Nanobody edits against a DsrE/DsrF-like protein from Cytophagales

The starting design was a 115-residue nanobody that sat against a Cytophagales protein of the DsrE/DsrF-like family, using all three CDRs and part of its framework. All structures and outcomes here were computed, and none was measured.

Target sequence: MKRSFLLTLFLIFGLGATWAQNNKTKQHKVVIQLTTPDTAAYRALSKQLNNLISVWKDADVVVVVHNKGINMLKKNTSNVSEEIKQLSGRGVKFLACEFTMQQQKLTKEDMLEGIFYTPYGLIEIITRQENGYHYLKGGF

Starting nanobody: QVQLVESGGALVQPGGSLRLSCAASGFTSRITVVRWYRQAPGKEREWVAGMIVSDDRKSYEDSVKGRFTISRDDARNTVYLQMNSLKPEDTAVYYCNVNARDSYWGQGTQVTVSS

Predicted starting complex, target first:
Amino acid sequence: MKRSFLLTLFLIFGLGATWAQNNKTKQHKVVIQLTTPDTAAYRALSKQLNNLISVWKDADVVVVVHNKGINMLKKNTSNVSEEIKQLSGRGVKFLACEFTMQQQKLTKEDMLEGIFYTPYGLIEIITRQENGYHYLKGGF
Amino acid sequence: QVQLVESGGALVQPGGSLRLSCAASGFTSRITVVRWYRQAPGKEREWVAGMIVSDDRKSYEDSVKGRFTISRDDARNTVYLQMNSLKPEDTAVYYCNVNARDSYWGQGTQVTVSS
Repeated sequence: MKRSFLLTLFLIFGLGATWAQNNKTKQHKVVIQLTTPDTAAYRALSKQLNNLISVWKDADVVVVVHNKGINMLKKNTSNVSEEIKQLSGRGVKFLACEFTMQQQKLTKEDMLEGIFYTPYGLIEIITRQENGYHYLKGGF
Repeated sequence: QVQLVESGGALVQPGGSLRLSCAASGFTSRITVVRWYRQAPGKEREWVAGMIVSDDRKSYEDSVKGRFTISRDDARNTVYLQMNSLKPEDTAVYYCNVNARDSYWGQGTQVTVSS
């Protein structure tokens, strides 16, 4: 009686919750690499990200910024700081490469708030793809 | 219906510690990012800390780095902000923010750091 009752509760609760969440949260997973210093590419990427999350509202989107693309995430060089705030608020994850920051003598004080960090941008991109993320080149 | 309820705000002396909690309920979409914001009297709301849920990657505003720690308990759907070495400048209403399909906010909890 107890064991049968407990199993029934677990199955009903677990199946119902899992099914609803899985059906509603089926995710497209995308990792985007940005390396260019071209600020027009930052605006193009911002528009592309808005389109992407408008079509797939629950998409798992990671933007890895390294090399000269770091200028997209710096306070004093970004032409899209408001767009990044809005996209971040909708769940897009912007990751700045710490190795790039070290090479350019940047600290986290120089960076936009609300972003995240990765030790090595290239490794992040590879690791994301190994975990089922589709790769896209950001911007142009 | 999605709910975020902050608690743990209090009056503390400079140098003191507090732990804020944010209990999340009613989410049907995957939670992807959790954040803490704060708003001091007469100032804009500012970001304090954030965490990517999938890999526990954390990020902090410069003025709180080394003093504040964001964390979570997945079993309880609760996000925490451990605040150490509190300063009068940390006085603010603290808000929990959670991303899933949309962005959701709690009601806020008051932290006052005063002699």

Residues are numbered sequentially along each chain, not by an antibody scheme. The binder's V33 and I52 lay against target K93 and F116. In CDR2, S59 also touched F116 and hydrogen-bonded to the target backbone at I115, R57 bonded to the backbone of Y117 and paired with E124, and D55 formed a salt bridge with R128. In CDR1, R30 hydrogen-bonded to target Q27, and R35 to the backbone of S88. In CDR3, N99 bonded to the target backbone at G89, while R101 rested on K57 and D58. Framework W47 covered target E113 and G114.

Each variant was compared with its parent, the best design up to that point. In the predictions, T28->R appeared to be neutral. This CDR1 threonine only grazed target Q21, and the arginine found no lasting partner, so there was probably little to lose or gain. The edit was not kept.

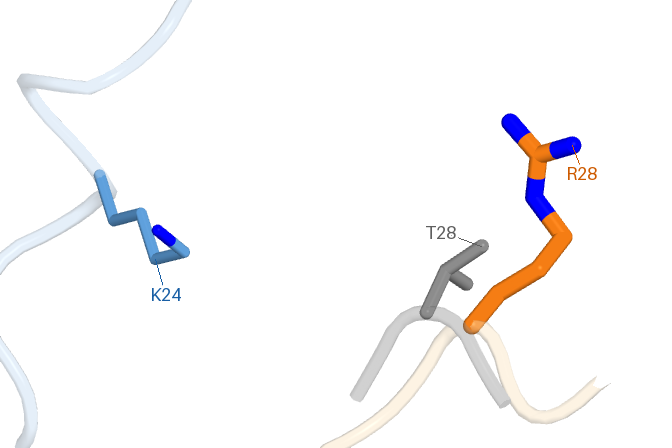
T28->R near target K24, with the old side chain in gray, the new one in orange and the target's residues in blue. Throughout, dashed lines are the polar contacts of just the one model drawn; the text counts only contacts that most of the models share.

R57->T, placed in the parent, shifted predicted binding sharply for the worse. The variant could not be placed on the target with confidence. Threonine is short and uncharged, so it presumably could not replace the arginine's reach to target E124 and the Y117 backbone.

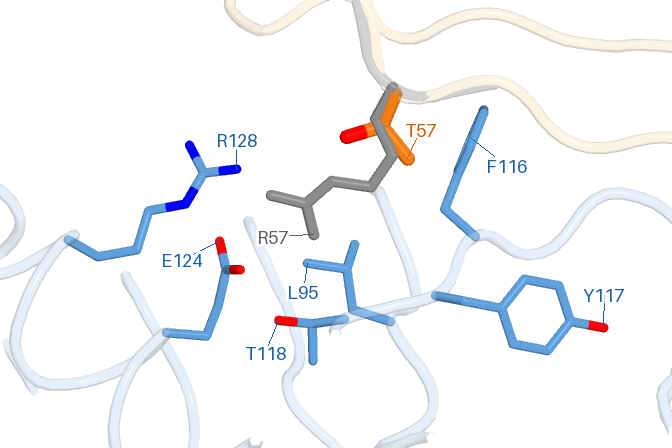
R57->T laid onto the parent's pose, with target F116, Y117, E124 and R128.

Modelled binding for the R35->P variant seemed far weaker than for the parent. The CDR1 arginine had bonded to the backbone of target S88, and with proline no reliable pose emerged. Proline cannot donate that bond and may also have distorted the binder's own strand.

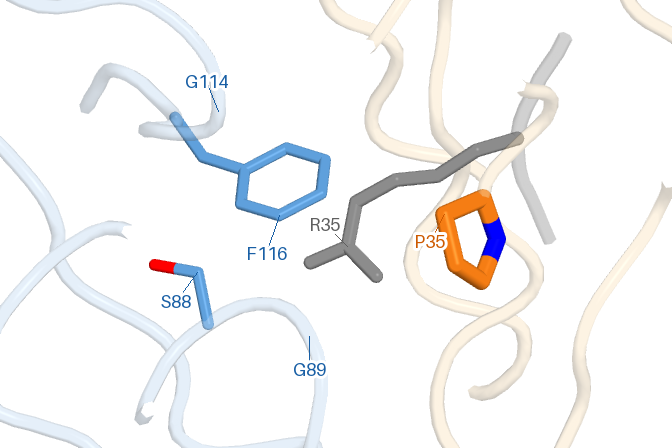
R35->P with target S88, G89, G114 and F116.

Following M51->N, the complex was predicted to be about equally stable. Both side chains at this CDR2 position only brushed target F116, which may be why exchanging a hydrophobic residue for a polar one mattered so little. Methionine stayed.

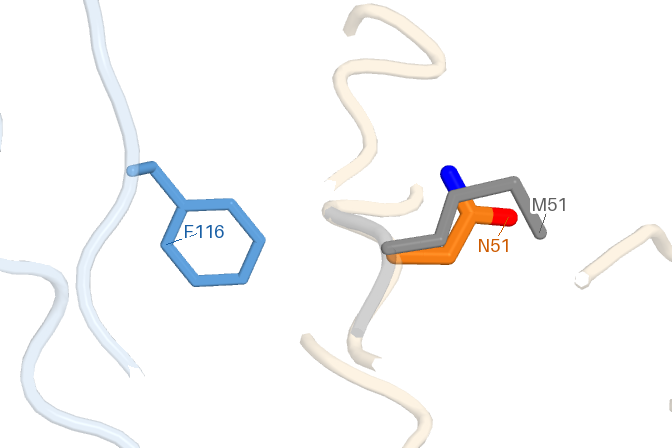
M51->N beside target F116.

As computed, I52->F appeared to compromise binding. The phenylalanine kept the isoleucine's packing against target K93 and F116 and added L95. The contacts alone did not explain the loss, though a rigid ring may have fitted less comfortably than a compact, branched side chain.

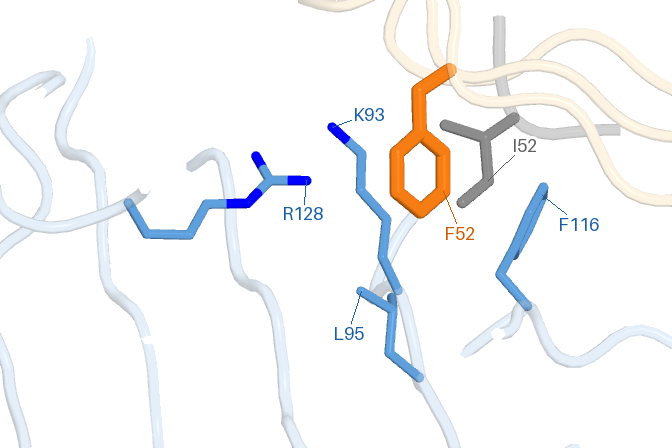
I52->F with target K93, L95, F116 and R128.

Putting D55->Y into the parent shifted predicted binding unfavorably. The aspartate's salt bridge to target R128 disappeared, and the nanobody took a different pose, with the tyrosine lying against target G114 and bonding to its backbone. That arrangement was apparently a poor exchange for the original.

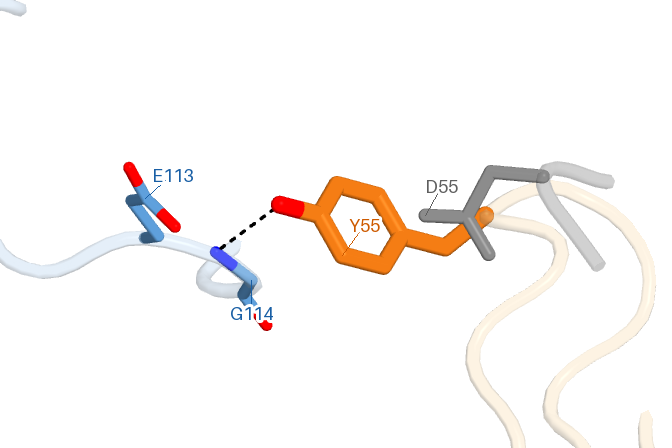
D55->Y with target E113 and G114, the parent laid onto the new pose.

Predicted binding strength for the R57->Y variant was far below the parent's. No dependable pose was found. Tyrosine offers bulk and a hydrogen-bonding group, but lacks the positive charge that had complemented target E124.

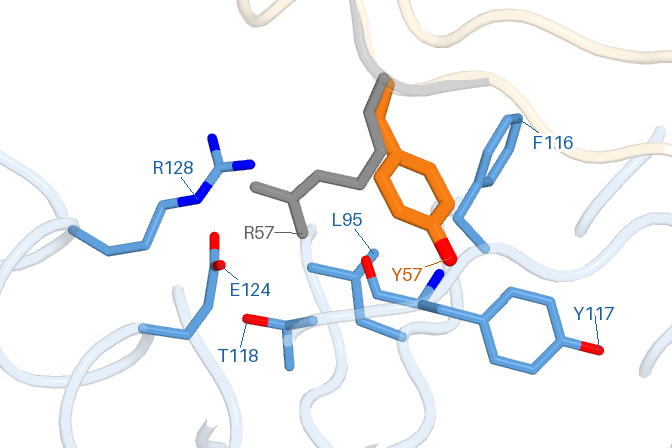
R57->Y laid onto the parent's pose, with target F116, Y117, E124 and R128.

After D55->A, the modelled complex was about as stable as before. The salt bridge to target R128 was again lost and the pose again changed, this time leaving alanine against target F116. The aspartate therefore seemed dispensable for predicted strength, although it may have helped set the orientation. The edit was not carried forward.

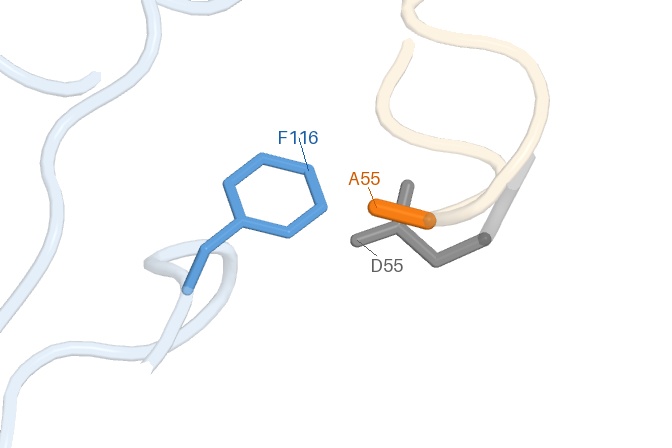
D55->A with target F116, the parent laid onto the new pose.

R57->F appeared to weaken binding in the predictions. In place of the arginine's polar bonds, the ring lay across target L95, F116, Y117 and T118. The pose shifted, and binder D62 gained a salt bridge to target K108 while binder R30 lost its bond to Q27. The new contacts may have partly compensated, since the loss was smaller than with threonine or tyrosine, but why the two similar rings differed so much was unclear.

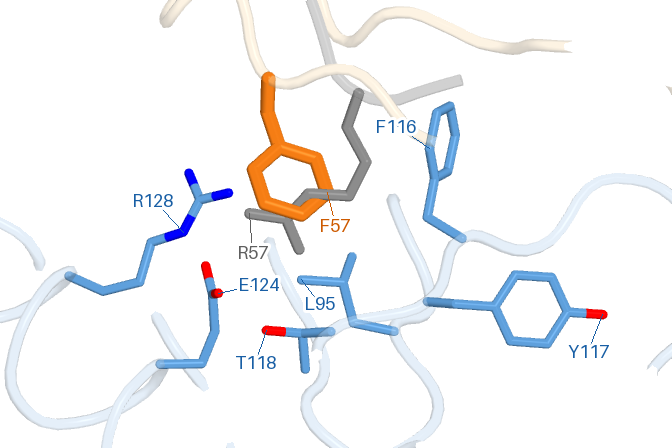
R57->F with target L95, F116, Y117, T118, E124 and R128.

I52->W, introduced into the parent, moved computed binding in the unfavorable direction. Tryptophan reached beyond target K93 and F116 to the target's V62, L95 and R128, and the pose shifted. Both aromatic replacements thus touched more of the target and fared worse, suggesting that this site suited a smaller side chain.

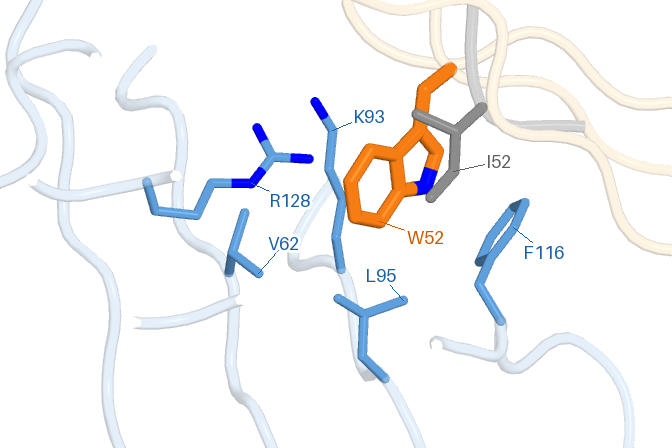
I52->W with target V62, K93, L95, F116 and R128.

Binding for the R101->H variant was predicted to be stronger than for the parent. The CDR3 arginine had rested on target K57 and D58, whereas histidine kept only K57. Elsewhere, binder R30 gained a salt bridge to D58, binder N99 packed against target G89, and binder S103 made a backbone-to-backbone hydrogen bond with G89. A smaller, mostly neutral residue beside the target's lysine may have let CDR3 settle closer and freed D58 for another partner. This variant became the parent.

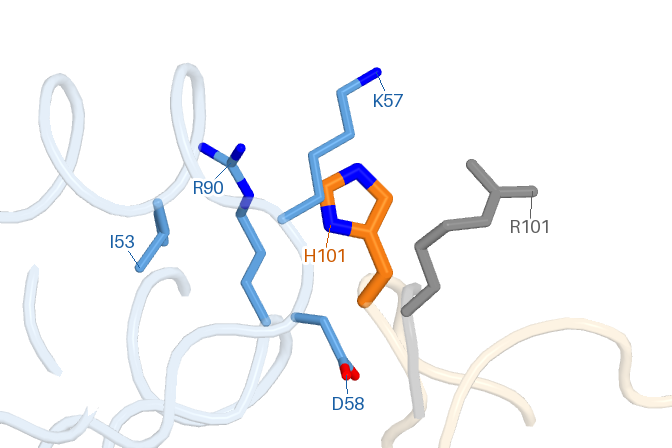
R101->H with target I53, K57, D58 and R90.

Following S59->M, the modelled complex was much less stable. The CDR2 serine had bonded to the backbone of target I115 while fitting against F116 and Y117. Methionine, longer and without a hydroxyl, ended up against target Q86 and G89 in a different pose, probably because the original site could not accommodate it.

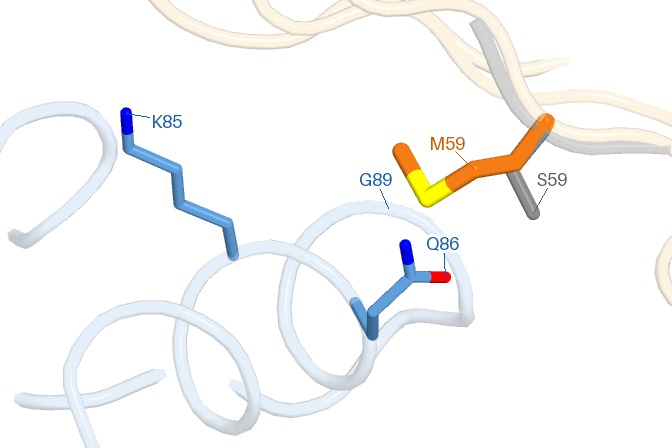
S59->M with target K85, Q86 and G89, the parent laid onto the new pose.

By prediction, S59->H severely compromised binding. The nanobody again sat differently, with histidine against target R90 and away from the serine's partner I115. Histidine can form hydrogen bonds, so polarity alone seemed insufficient without the serine's size and geometry.

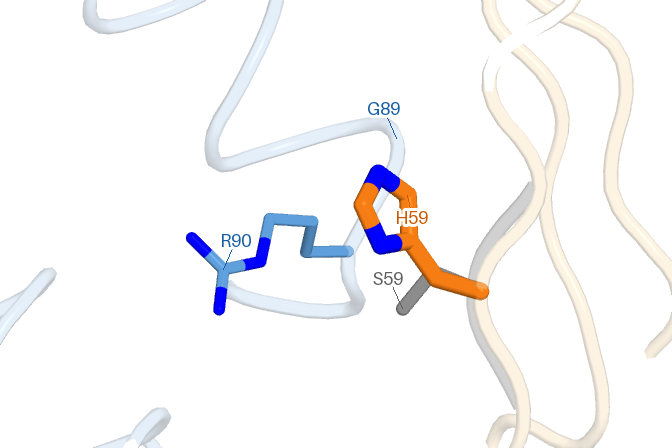
S59->H with target G89 and R90, the parent laid onto the new pose.

V34->W, placed in the parent, shifted expected binding for the worse. Neither residue at this CDR1 position held a steady contact with the target. Yet despite some new contacts elsewhere, binder R30 lost its salt bridge to target D58, and binder S59 and N99 lost their bonds to the backbone at I115 and G89. The bulky ring may have disturbed the nanobody's own packing and displaced those residues.

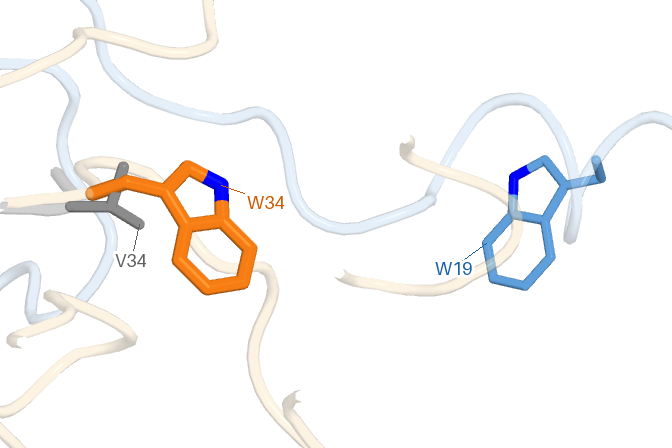
V34->W with target W19.

Computed binding for the S59->L variant seemed far weaker than for the parent. Leucine could not supply the serine's hydrogen bond to target I115, and the variant had no convincing placement. Together with methionine and histidine, it pointed to a tight site suited to a small hydroxyl side chain.

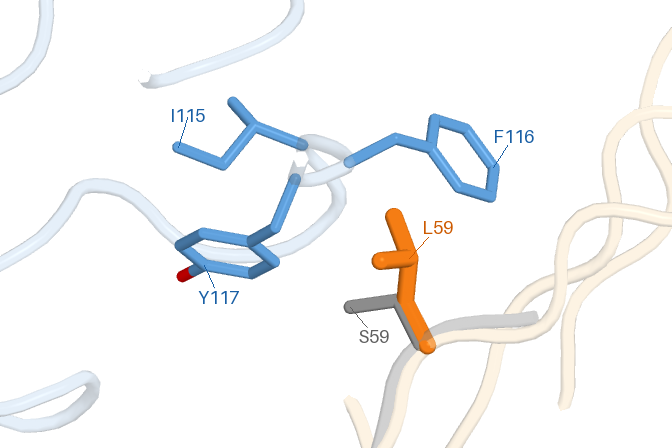
S59->L laid onto the parent's pose, with target I115, F116 and Y117.

With V33->I, the complex was predicted to be more stable. Isoleucine preserved this CDR1 position's packing against target K93 and F116 and extended it to G91, although binder S59 no longer touched target Y117. One extra carbon plausibly filled a small gap while retaining the branched shape. The edit joined R101->H in the parent.

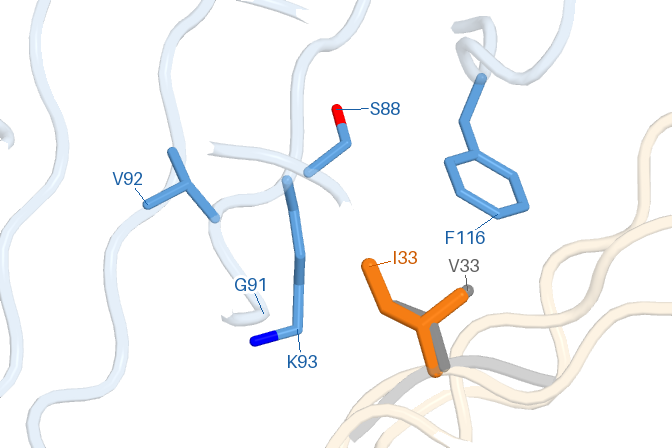
V33->I with target S88, G91, V92, K93 and F116.

In the predictions, T32->K appeared to boost binding greatly. The CDR1 threonine had only skimmed target G91 and K93. Lysine lay along target D58 and G91 and hydrogen-bonded to the target backbone at K57 and A59, while binder R30 traded its salt bridge with D58 for a backbone hydrogen bond. The lysine's length probably let its charged tip reach carbonyl oxygens that threonine could not. This edit was also carried forward.

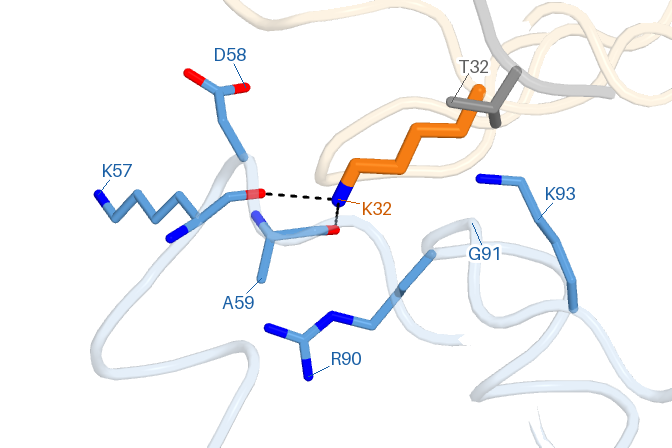
T32->K with target K57, D58, A59, R90, G91 and K93.

S103->G, added to that parent, shifted predicted binding unfavorably. The CDR3 serine had packed against target G89 and bonded to it backbone to backbone, but glycine held no lasting contact. Binder K32 also lost its bonds to target K57 and A59. Glycine can make the same backbone bond in principle, so added flexibility was a plausible cause. Serine stayed.

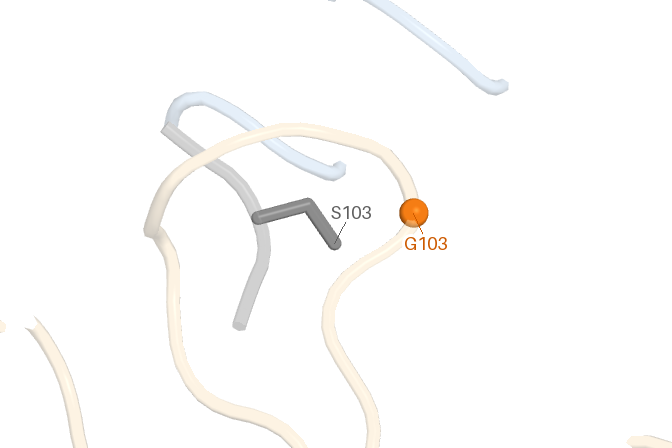
S103->G with the parent laid onto the new pose and no target residue close enough to be drawn.

The best design overall was T32->K/V33->I/R101->H, which had a confidently modelled interface and was predicted to bind far better than the start.

Final nanobody: QVQLVESGGALVQPGGSLRLSCAASGFTSRIKIVRWYRQAPGKEREWVAGMIVSDDRKSYEDSVKGRFTISRDDARNTVYLQMNSLKPEDTAVYYCNVNAHDSYWGQGTQVTVSS

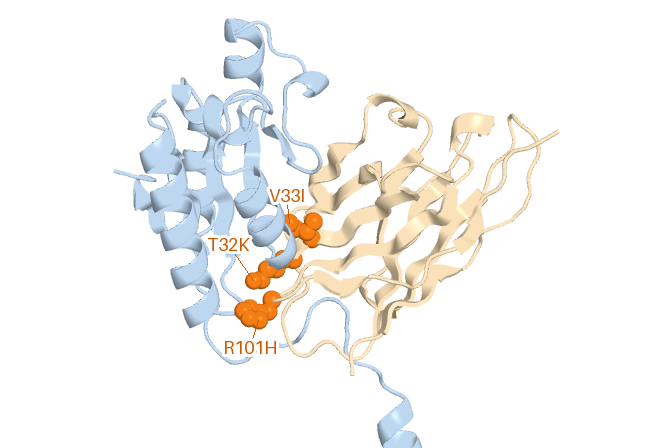
The whole final complex, with the target in pale blue, the binder in pale orange and the side chains of T32->K/V33->I/R101->H as orange spheres.

The predictions favored a binder that combined compact hydrophobic packing on target K93 and F116 with hydrogen bonds to the surrounding backbone. Isoleucine suited both binder positions 33 and 52. Position 32 did best with a long, positive lysine reaching the target's K57 to A59 loop, position 57 with arginine for target Y117 and E124, and position 59 with a small serine for target I115. In CDR3, histidine was preferred to arginine at 101, with N99 and S103 holding target G89. Binder I31, V34, D74, N77 and V79 also gathered around target W19 in the final model, though no variant isolated the value of that patch.

Binder positions 28 and 51 tolerated the edits tried without benefit, and position 55 accepted alanine with a change of pose. The predictions argued against aromatic rings at binder 34, 52, 55 and 57, threonine at 57, larger side chains at 59, proline at 35 and glycine at 103.